Interviewer: The target is S-adenosylmethionine decarboxylase, or possibly one domain of it: MIYHKHLLVNAKVNNPINTEESGIEFLKNLVNQINMKIIKGPFASYVDAPGNRGLTAIVMIETSHIAFHIWDELDPALIQFDLYTCGQLDLDAVLKTFGSQFDIKEIDWVLFDRESGFVVEAQSS

The starting antibody Fv is: VH: EVQLVESGGGLVQPGGSLRLSCAASGFTLSSYTMHWVRQAPGKGLEWVAYINLRRNKTSYADSVKGRFTISADTSKNTAYLQMNSLRAEDTAVYYCARGPDSKIDTLALGYWGQGTLVTVSS VL: DIQMTQSPSSLSASVGDRVTITCRASQSIRIFLAWYQQKPGKAPKLLIYSADTLQSGVPSRFSGSRSGTDFTLTISSLQPEDFATYYCQQSKNPPLTFGQGTKVEIK

Here is the predicted structure of the unmutated complex.
């Protein structure tokens, strides 16, 4: 069975990740918590450009990818996160990992089933 | 310290109206969901309504839909329940409650006031 | 609407006993189940949310578990202050719904 799951998260947090090593470690931990397998990476790069400072991190997993961006010049910092998979997704494990890593001020998320367009399967309340 | 204090309960005749207030302290009202839950004498808990100010969203139990309105005034850090067309079966202790500290499980009821009694009787 | 069926409706136990209370959802609620304690004349108090996460300040003798749509609250060693009524609540979708309650009484 091939799935078409796409989780998008928009979060504002008080404790952003701002080192490449920490971004890589977050992705490794997340992939482990959701029982997926890394194929390439993780890779991370910190952009130190005034007005656009932040971390980008990405990992290729056996069933597709996870990426996030953090803008740490904002207070609270802004995180944009996406996870696409053609396998089963343990949504609750993803959200628990996110909540344990970050001091979340605000969060919005949506899980799409993308097999036949963009069908909302679940979303934040 | 999170505190919720309900007020506005009392005796009202059927068909009457009443406005409950929930004064909040120790947190910003717009950062959490706010709920009303009621408990009839000797009975279990019944969820009534919630408001999520950040998402501009409200929801109501079917038993009160069209008669009750949840609202909030952020300048007073206070939530309200306007109750119209009251019926005998609305007799209960009304609690206000706030969502938990967790931003993931937002519809659990993390903090509760002590309640205010509403009696609907002729 | 998601119905929550709680059992037993009451139980009698002694201090030191291990107590279990179960709650079944009529459909999947994933992990979104909370447990509350209520003493006579008092507001409910959150014990557990997200099925197994202990609320801050709640003693570690309280625990929660999930198997599919079946949820369990366990008190590992009952204390005098634990005699109360316990409610489960699904926190997944409005209308939010509670179990009917379980009264835990002294034997």
């Amino acid at each position: 069975m091939i799935y078409h799951k796409h989780l998008l998260v928009n979060a504002k947090v008080n404790n952003p990740i701002n080192t490449e090593e920490s971004g890589i470690e977050f992705l490794k931990n997340l992939v482990n918590q959701i029982n997926m397998k890394i194929i390439k990476g993780p890779f991370a790069s910190y952009v130190d450009a005034p007005g656009n400072r932040g971390l980008t991190a990405i990992v290729m997993i056996e069933t597709s990818h996870i990426a996030f961006h953090i803008w740490d010049e904002l207070d609270p910092a802004l995180i944009q996160f996406d996870l696409y998979t053609c396998g089963q997704l343990d949504l609750d494990a993803v959200l628990k990992t996110f909540g344990s890593q970050f001091d979340i001020k605000e969060i919005d998320w949506v899980l799409f089933d993308r097999e036949s367009g963009f069908v909302v399967e679940a979303q934040s309340s | 310290e999170v505190q919720l204090v309900e007020s506005g309960g009392g005796l009202v005749q059927p068909g009457g109206s009443l406005r409950l207030s929930c004064a909040a302290s120790g947190f910003t009202l717009s950062s959490y969901t706010m709920h009303w839950v009621r408990q009839a004498p000797g009975k279990g808990l019944e969820w009534v309504a919630y408001i999520n100010l950040r998402r501009n969203k409200t929801s109501y139990a079917d038993s009160v839909k069209g008669r009750f309105t949840i609202s909030a005034d952020t300048s007073k850090n206070t939530a309200y329940l306007q109750m119209n067309s009251l019926r005998a079966e609305d007799t209960a202790v009304y609690y206000c409650a706030r969502g938990p500290d967790s931003k993931i499980d937002t519809l659990a009821l993390g903090y509760w006031g002590q309640g205010t009694l509403v009696t609907v009787s002729s | 609407d998601i119905q929550m069926t709680q059992s037993p409706s009451s139980l009698s136990a002694s201090v030191g006993d291990r107590v279990t209370i179960t709650c079944r959802a009529s459909q999947s609620i994933r992990i979104f189940l909370a447990w509350y304690q209520q003493k006579p004349g008092k507001a409910p108090k959150l014990l557990i949310y997200s099925a197994d996460t202990l609320q801050s300040g709640v003693p570690s003798r309280f625990s929660g578990s999930r198997s599919g749509t079946d949820f369990t609250l366990t008190i590992s060693s009952l204390q005098p202050e634990d005699f109360a009524t316990y409610y489960c609540q699904q926190s997944k979708n409005p209308p939010l719904t509670f179990g009917q309650g379980t009264k835990v009484e002294i034997k």

How does it sit?

Designer: Structures and binding outcomes here are all computed, never measured. Numbering is sequential along each chain; H: and L: mark the antibody's heavy and light chains, and unprefixed residues are the target's.

CDR-H2 meets a strand, where H:R54 forms salt bridges with E106 and D108, and H:R55 with D108. In CDR-H3, H:K103 rests against I104, H:I104 against L95 and H:L107 against S125. The light chain faces a helix, pairing L:R30 with D92 and L:D52 with K96.

Interviewer: What does H:R54Q/H:L107T do?

Designer: It is predicted to bind far worse, with no reliable pose. Glutamine cannot replace arginine's salt bridges, and threonine offers S125 less surface. Either could matter.

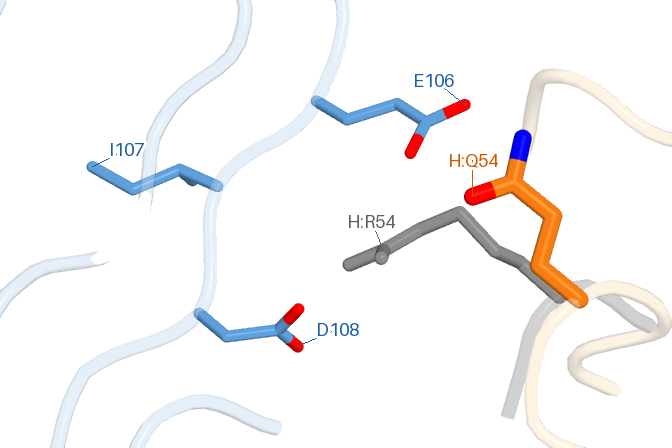
H:R54Q overlaid on the earlier pose near E106, I107 and D108, with old side chains gray, new ones orange and target residues blue throughout the close-ups. Throughout, dashed lines are the polar contacts of just the one model drawn; the discussion ignores those that don't recur across predictions.

Interviewer: And H:K103N/L:N93T?

Designer: This variant is predicted to bind better and becomes the incumbent. H:N103 only grazes I104, but L:T93 in CDR-L3 gains a hydrogen bond to S125, and L:F32 reaches W109. CDR-H2 gives up some bonds, including H:R54's to D108, so light-chain gains may outweigh heavy-chain losses.

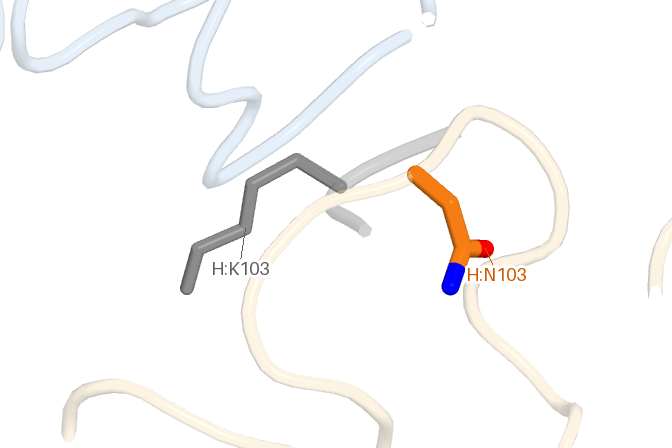
H:K103N, with the old binder overlaid on the new pose and no target residue near enough to draw.

Interviewer: What about H:R54Q/L:I31T/L:F32E?

Designer: Affinity is expected to drop sharply, and no placement is trustworthy. The changes remove the charge facing E106, shrink the side chain against D92 and K96, and put a carboxylate where a ring met W109.

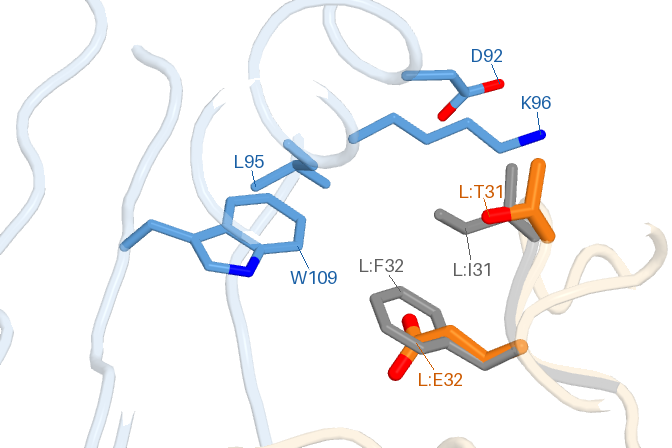
L:I31T/L:F32E overlaid on the earlier pose near D92, L95, K96 and W109.

Interviewer: How does H:R54T/H:I104R fare?

Designer: It is predicted to be very damaging, leaving the pose uncertain. Threonine cannot form the E106 salt bridge, and arginine probably suits the greasy L95 and I107 poorly.

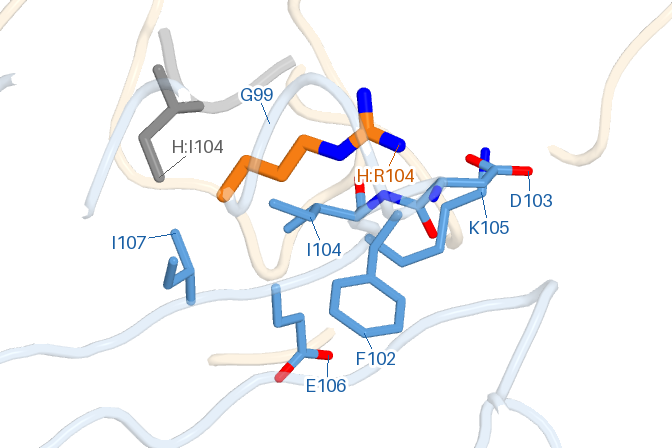
H:I104R overlaid on the earlier pose near G99 and the stretch from F102 to I107.

Interviewer: And H:I104V/L:R30Q?

Designer: This is expected to be a much weaker binder, with no dependable pose. Valine has less reach toward L95 and I107, while glutamine gives up the salt bridge to D92.

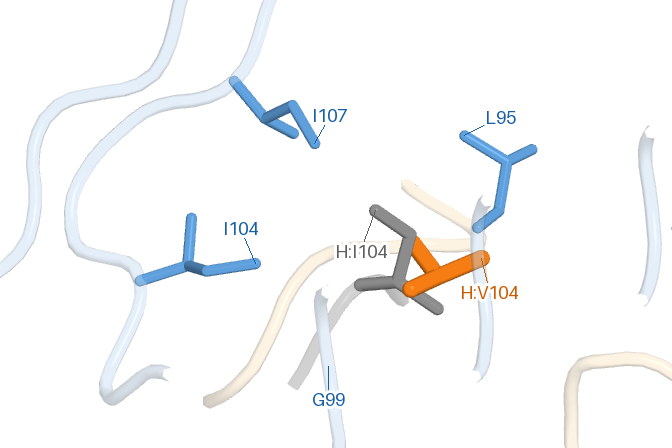
H:I104V with target L95, G99, I104 and I107.

Interviewer: What happens with L:R30Y/L:I31M?

Designer: It is predicted to bind far better and takes over as incumbent. In CDR-L1, tyrosine loses the D92 salt bridge but keeps L91, adds A122 and hydrogen-bonds to E121. Methionine retains D92 and K96, reaches L95 and bonds to D92 through its backbone. Together they seem to cover the helix and nearby strand more fully.

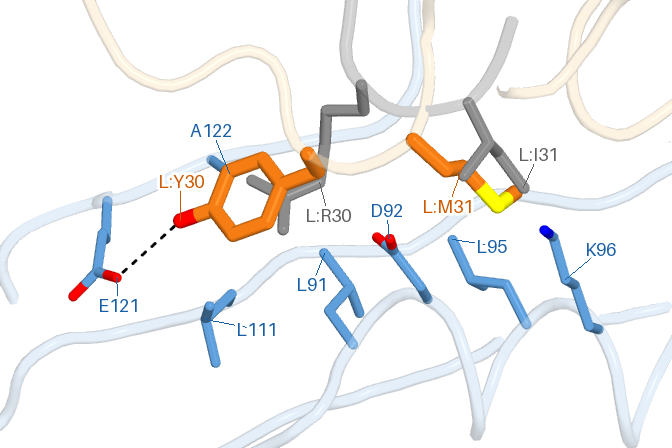
L:R30Y/L:I31M among L91, D92, L95, K96, L111, E121 and A122.

Interviewer: And L:Y30I/L:M31R at those same positions?

Designer: The pair is expected to reduce affinity greatly, and the pose becomes unreliable. Isoleucine has no hydroxyl for E121, and arginine brings positive charge beside L95 and K96, plausibly a poor match.

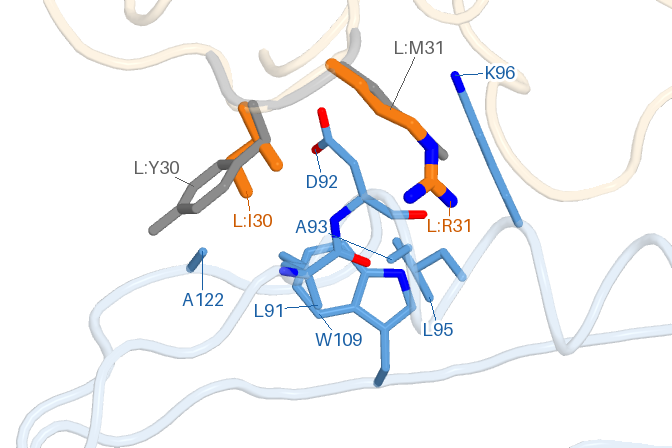
L:Y30I/L:M31R overlaid on the earlier pose near L91, D92, A93, L95, K96, W109 and A122.

Interviewer: What about L:S50Y/L:D52G in CDR-L2?

Designer: Binding is predicted to be far worse, with no convincing placement. Both residues held K96, L:S50 through its backbone and L:D52 by a salt bridge. Glycine removes the charge, and tyrosine may crowd the site.

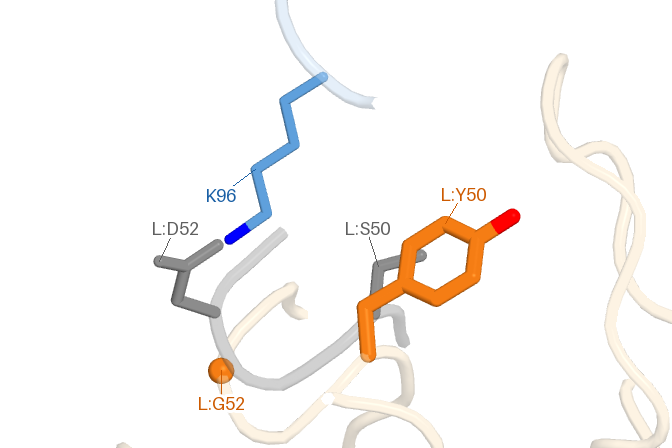
L:S50Y/L:D52G beside K96.

Interviewer: How does H:N56G/H:N103K/L:K92L turn out?

Designer: It is predicted to be advantageous and is the new incumbent. L:L92 trades a hydrogen bond to Q123 for nonpolar contact with W109, keeping its backbone bond to S125, and L:Y30 gains L111. The restored H:K103 lies against I104 without the hydrogen bond asparagine had come to make. H:56 has no lasting contact either way. Better coverage of W109 may help, though no change is isolated.

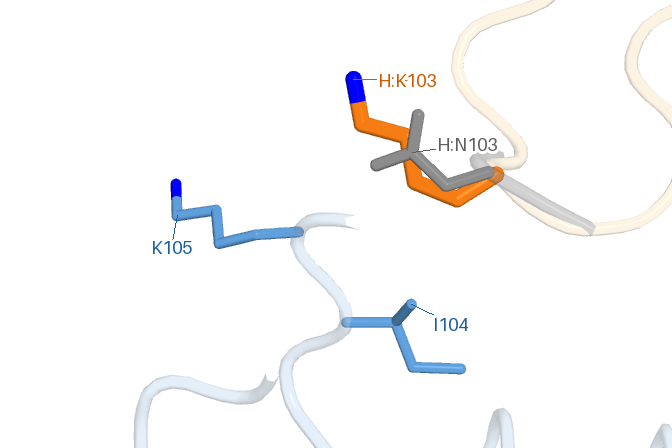
H:N103K beside target I104 and K105.

Interviewer: And L:M31F/L:P94L?

Designer: That variant is expected to be a weaker binder. Phenylalanine keeps methionine's contacts, and L:94 loses only a faint touch on S125, so the contacts do not really explain it.

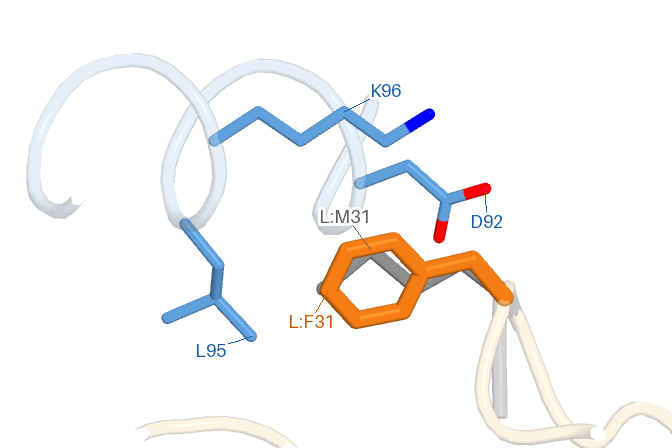
L:M31F against D92, L95 and K96.

Interviewer: What does H:P100G/H:L107F do in CDR-H3?

Designer: It is expected to enhance affinity, so it becomes the incumbent. H:F107 meets S125 as leucine did, and H:100 stays off the target. A broader side chain or a freer loop might help, but the contacts show no clear cause.

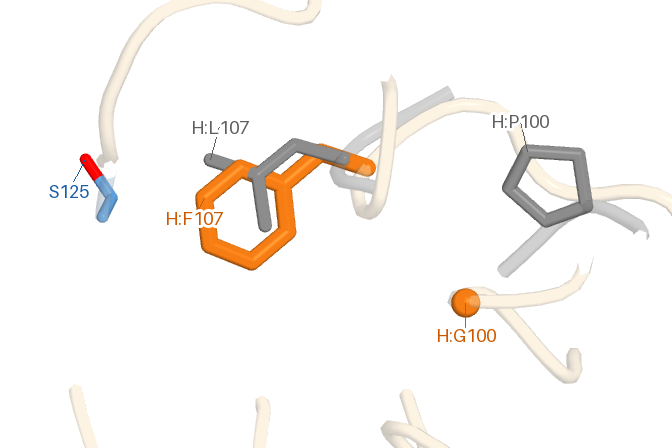
H:P100G/H:L107F with S125.

Interviewer: And H:R54K/L:Y30L?

Designer: This is predicted to bind much worse. Lysine keeps the E106 salt bridge but not the close packing, and leucine holds L91 while losing L111, E121 and A122. The antibody shifts, pulling H:I104 off target I104 and I107. Preserving charge and greasiness alone appears insufficient.

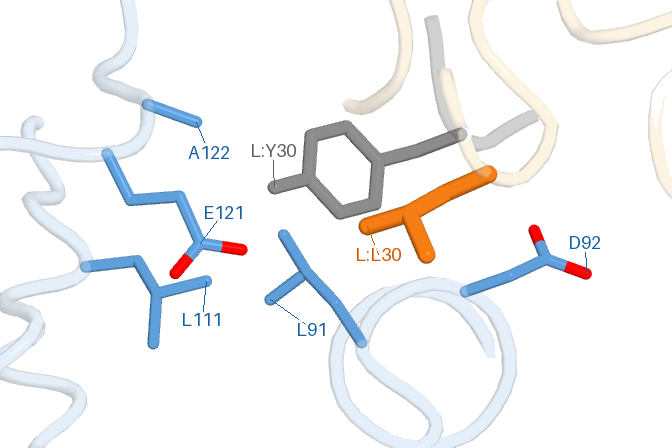
L:Y30L near L91, D92, L111, E121 and A122.

Interviewer: What about H:K103Q/L:F32L?

Designer: A large loss of affinity is predicted, without a credible pose. Lysine lay against I104, and the L:F32 ring against L95 and W109. Since H:103 has accommodated asparagine, losing the ring is the likelier cause, though that is unproven.

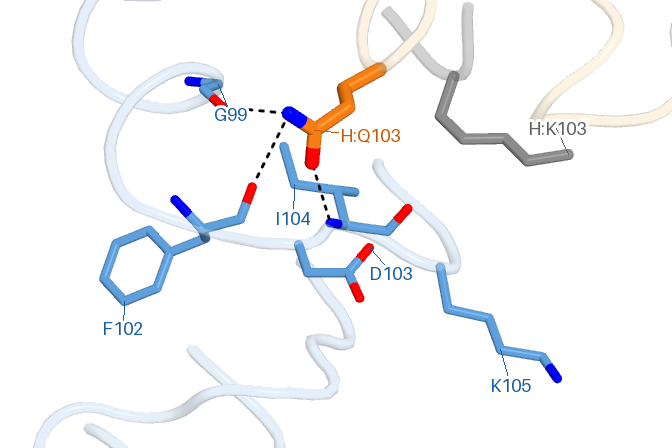
H:K103Q near G99 and the stretch from F102 to K105.

Interviewer: How about H:F107W/L:Y30F/L:L92F?

Designer: The combination is predicted to be severely damaging. Tryptophan adds contacts with Q123 and S124, but the pose moves. L:F30 keeps only L91, and L:F92 exchanges W109 and S125 for A122. The missing tyrosine hydroxyl or the extra bulk could be responsible.

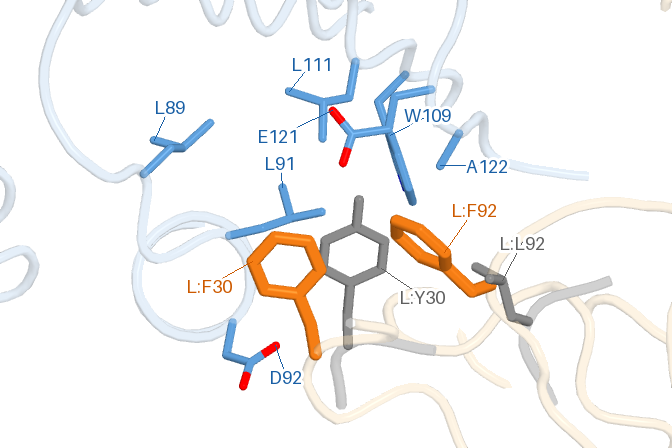
L:Y30F/L:L92F among L89, L91, D92, W109, L111, E121 and A122.

Interviewer: And L:S50R/L:P94H?

Designer: It is expected to be a far weaker binder. Arginine only brushes K96, losing serine's backbone bond, and histidine makes no lasting contact. The antibody moves, and H:I104 again leaves I104 and I107. Bulk or like charge beside K96 may be the trouble.

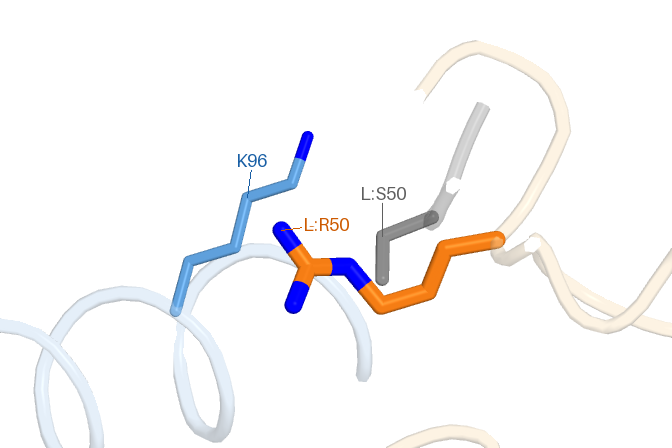
L:S50R beside K96.

Interviewer: What does H:L29I/H:R55K do?

Designer: It is predicted to be tolerated, binding about equally, so the incumbent stays. H:29 in CDR-H1 is off the interface. Lysine keeps the D108 salt bridge but drops the bond to I107's backbone, which suggests that bond is dispensable.

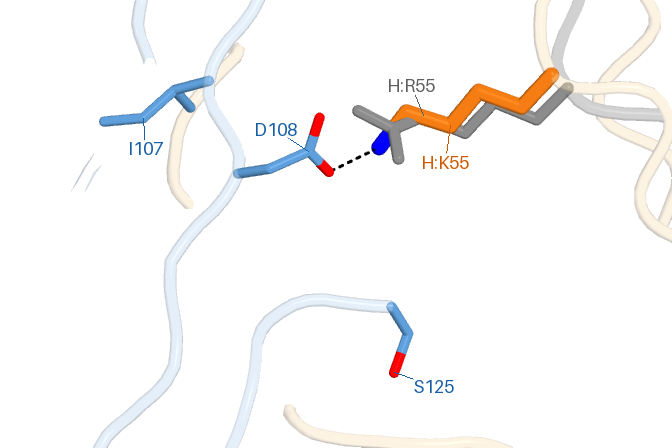
H:R55K near I107, D108 and S125.

Interviewer: Which design is best overall?

Designer: The one carrying H:N56G/H:P100G/H:L107F/L:R30Y/L:I31M/L:K92L/L:N93T, predicted to bind far better than the start, with a confidently modelled interface: VH: EVQLVESGGGLVQPGGSLRLSCAASGFTLSSYTMHWVRQAPGKGLEWVAYINLRRGKTSYADSVKGRFTISADTSKNTAYLQMNSLRAEDTAVYYCARGGDSKIDTFALGYWGQGTLVTVSS VL: DIQMTQSPSSLSASVGDRVTITCRASQSIYMFLAWYQQKPGKAPKLLIYSADTLQSGVPSRFSGSRSGTDFTLTISSLQPEDFATYYCQQSLTPPLTFGQGTKVEIK

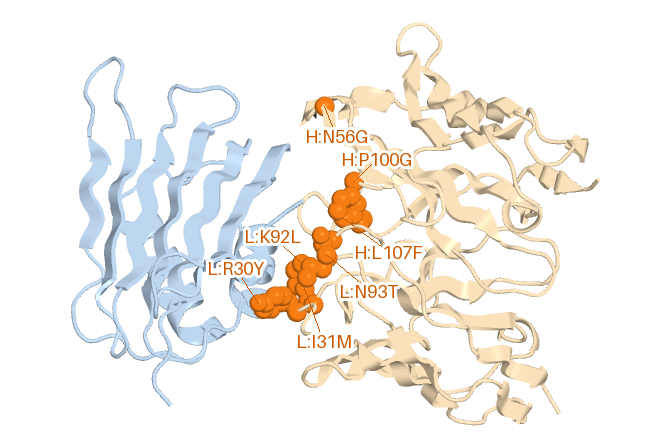
The final complex, with the target pale blue, the binder pale orange and side chains differing from the start as orange spheres.

Interviewer: So what does this target want from a binder?

Designer: The predictions favor nonpolar coverage where the helix meets the strands: tyrosine at L:30 spanning L91, L111 and A122 and bonding to E121, methionine at L:31 along the helix, phenylalanine at L:32 and leucine at L:92 against W109, and isoleucine at H:104 on L95, I104 and I107. Phenylalanine at H:107 covers S125.

Around that, they favor complementary charges: arginine at H:54 for E106, arginine or lysine at H:55 for D108, framework L:R66 for D92, and aspartate at L:52 with a small L:50 for K96.

They disfavor replacing H:R54 or L:Y30, putting charge at L:31, L:32 or H:104, and crowding K96. Every variant combines changes, so these preferences for individual residues remain inferences.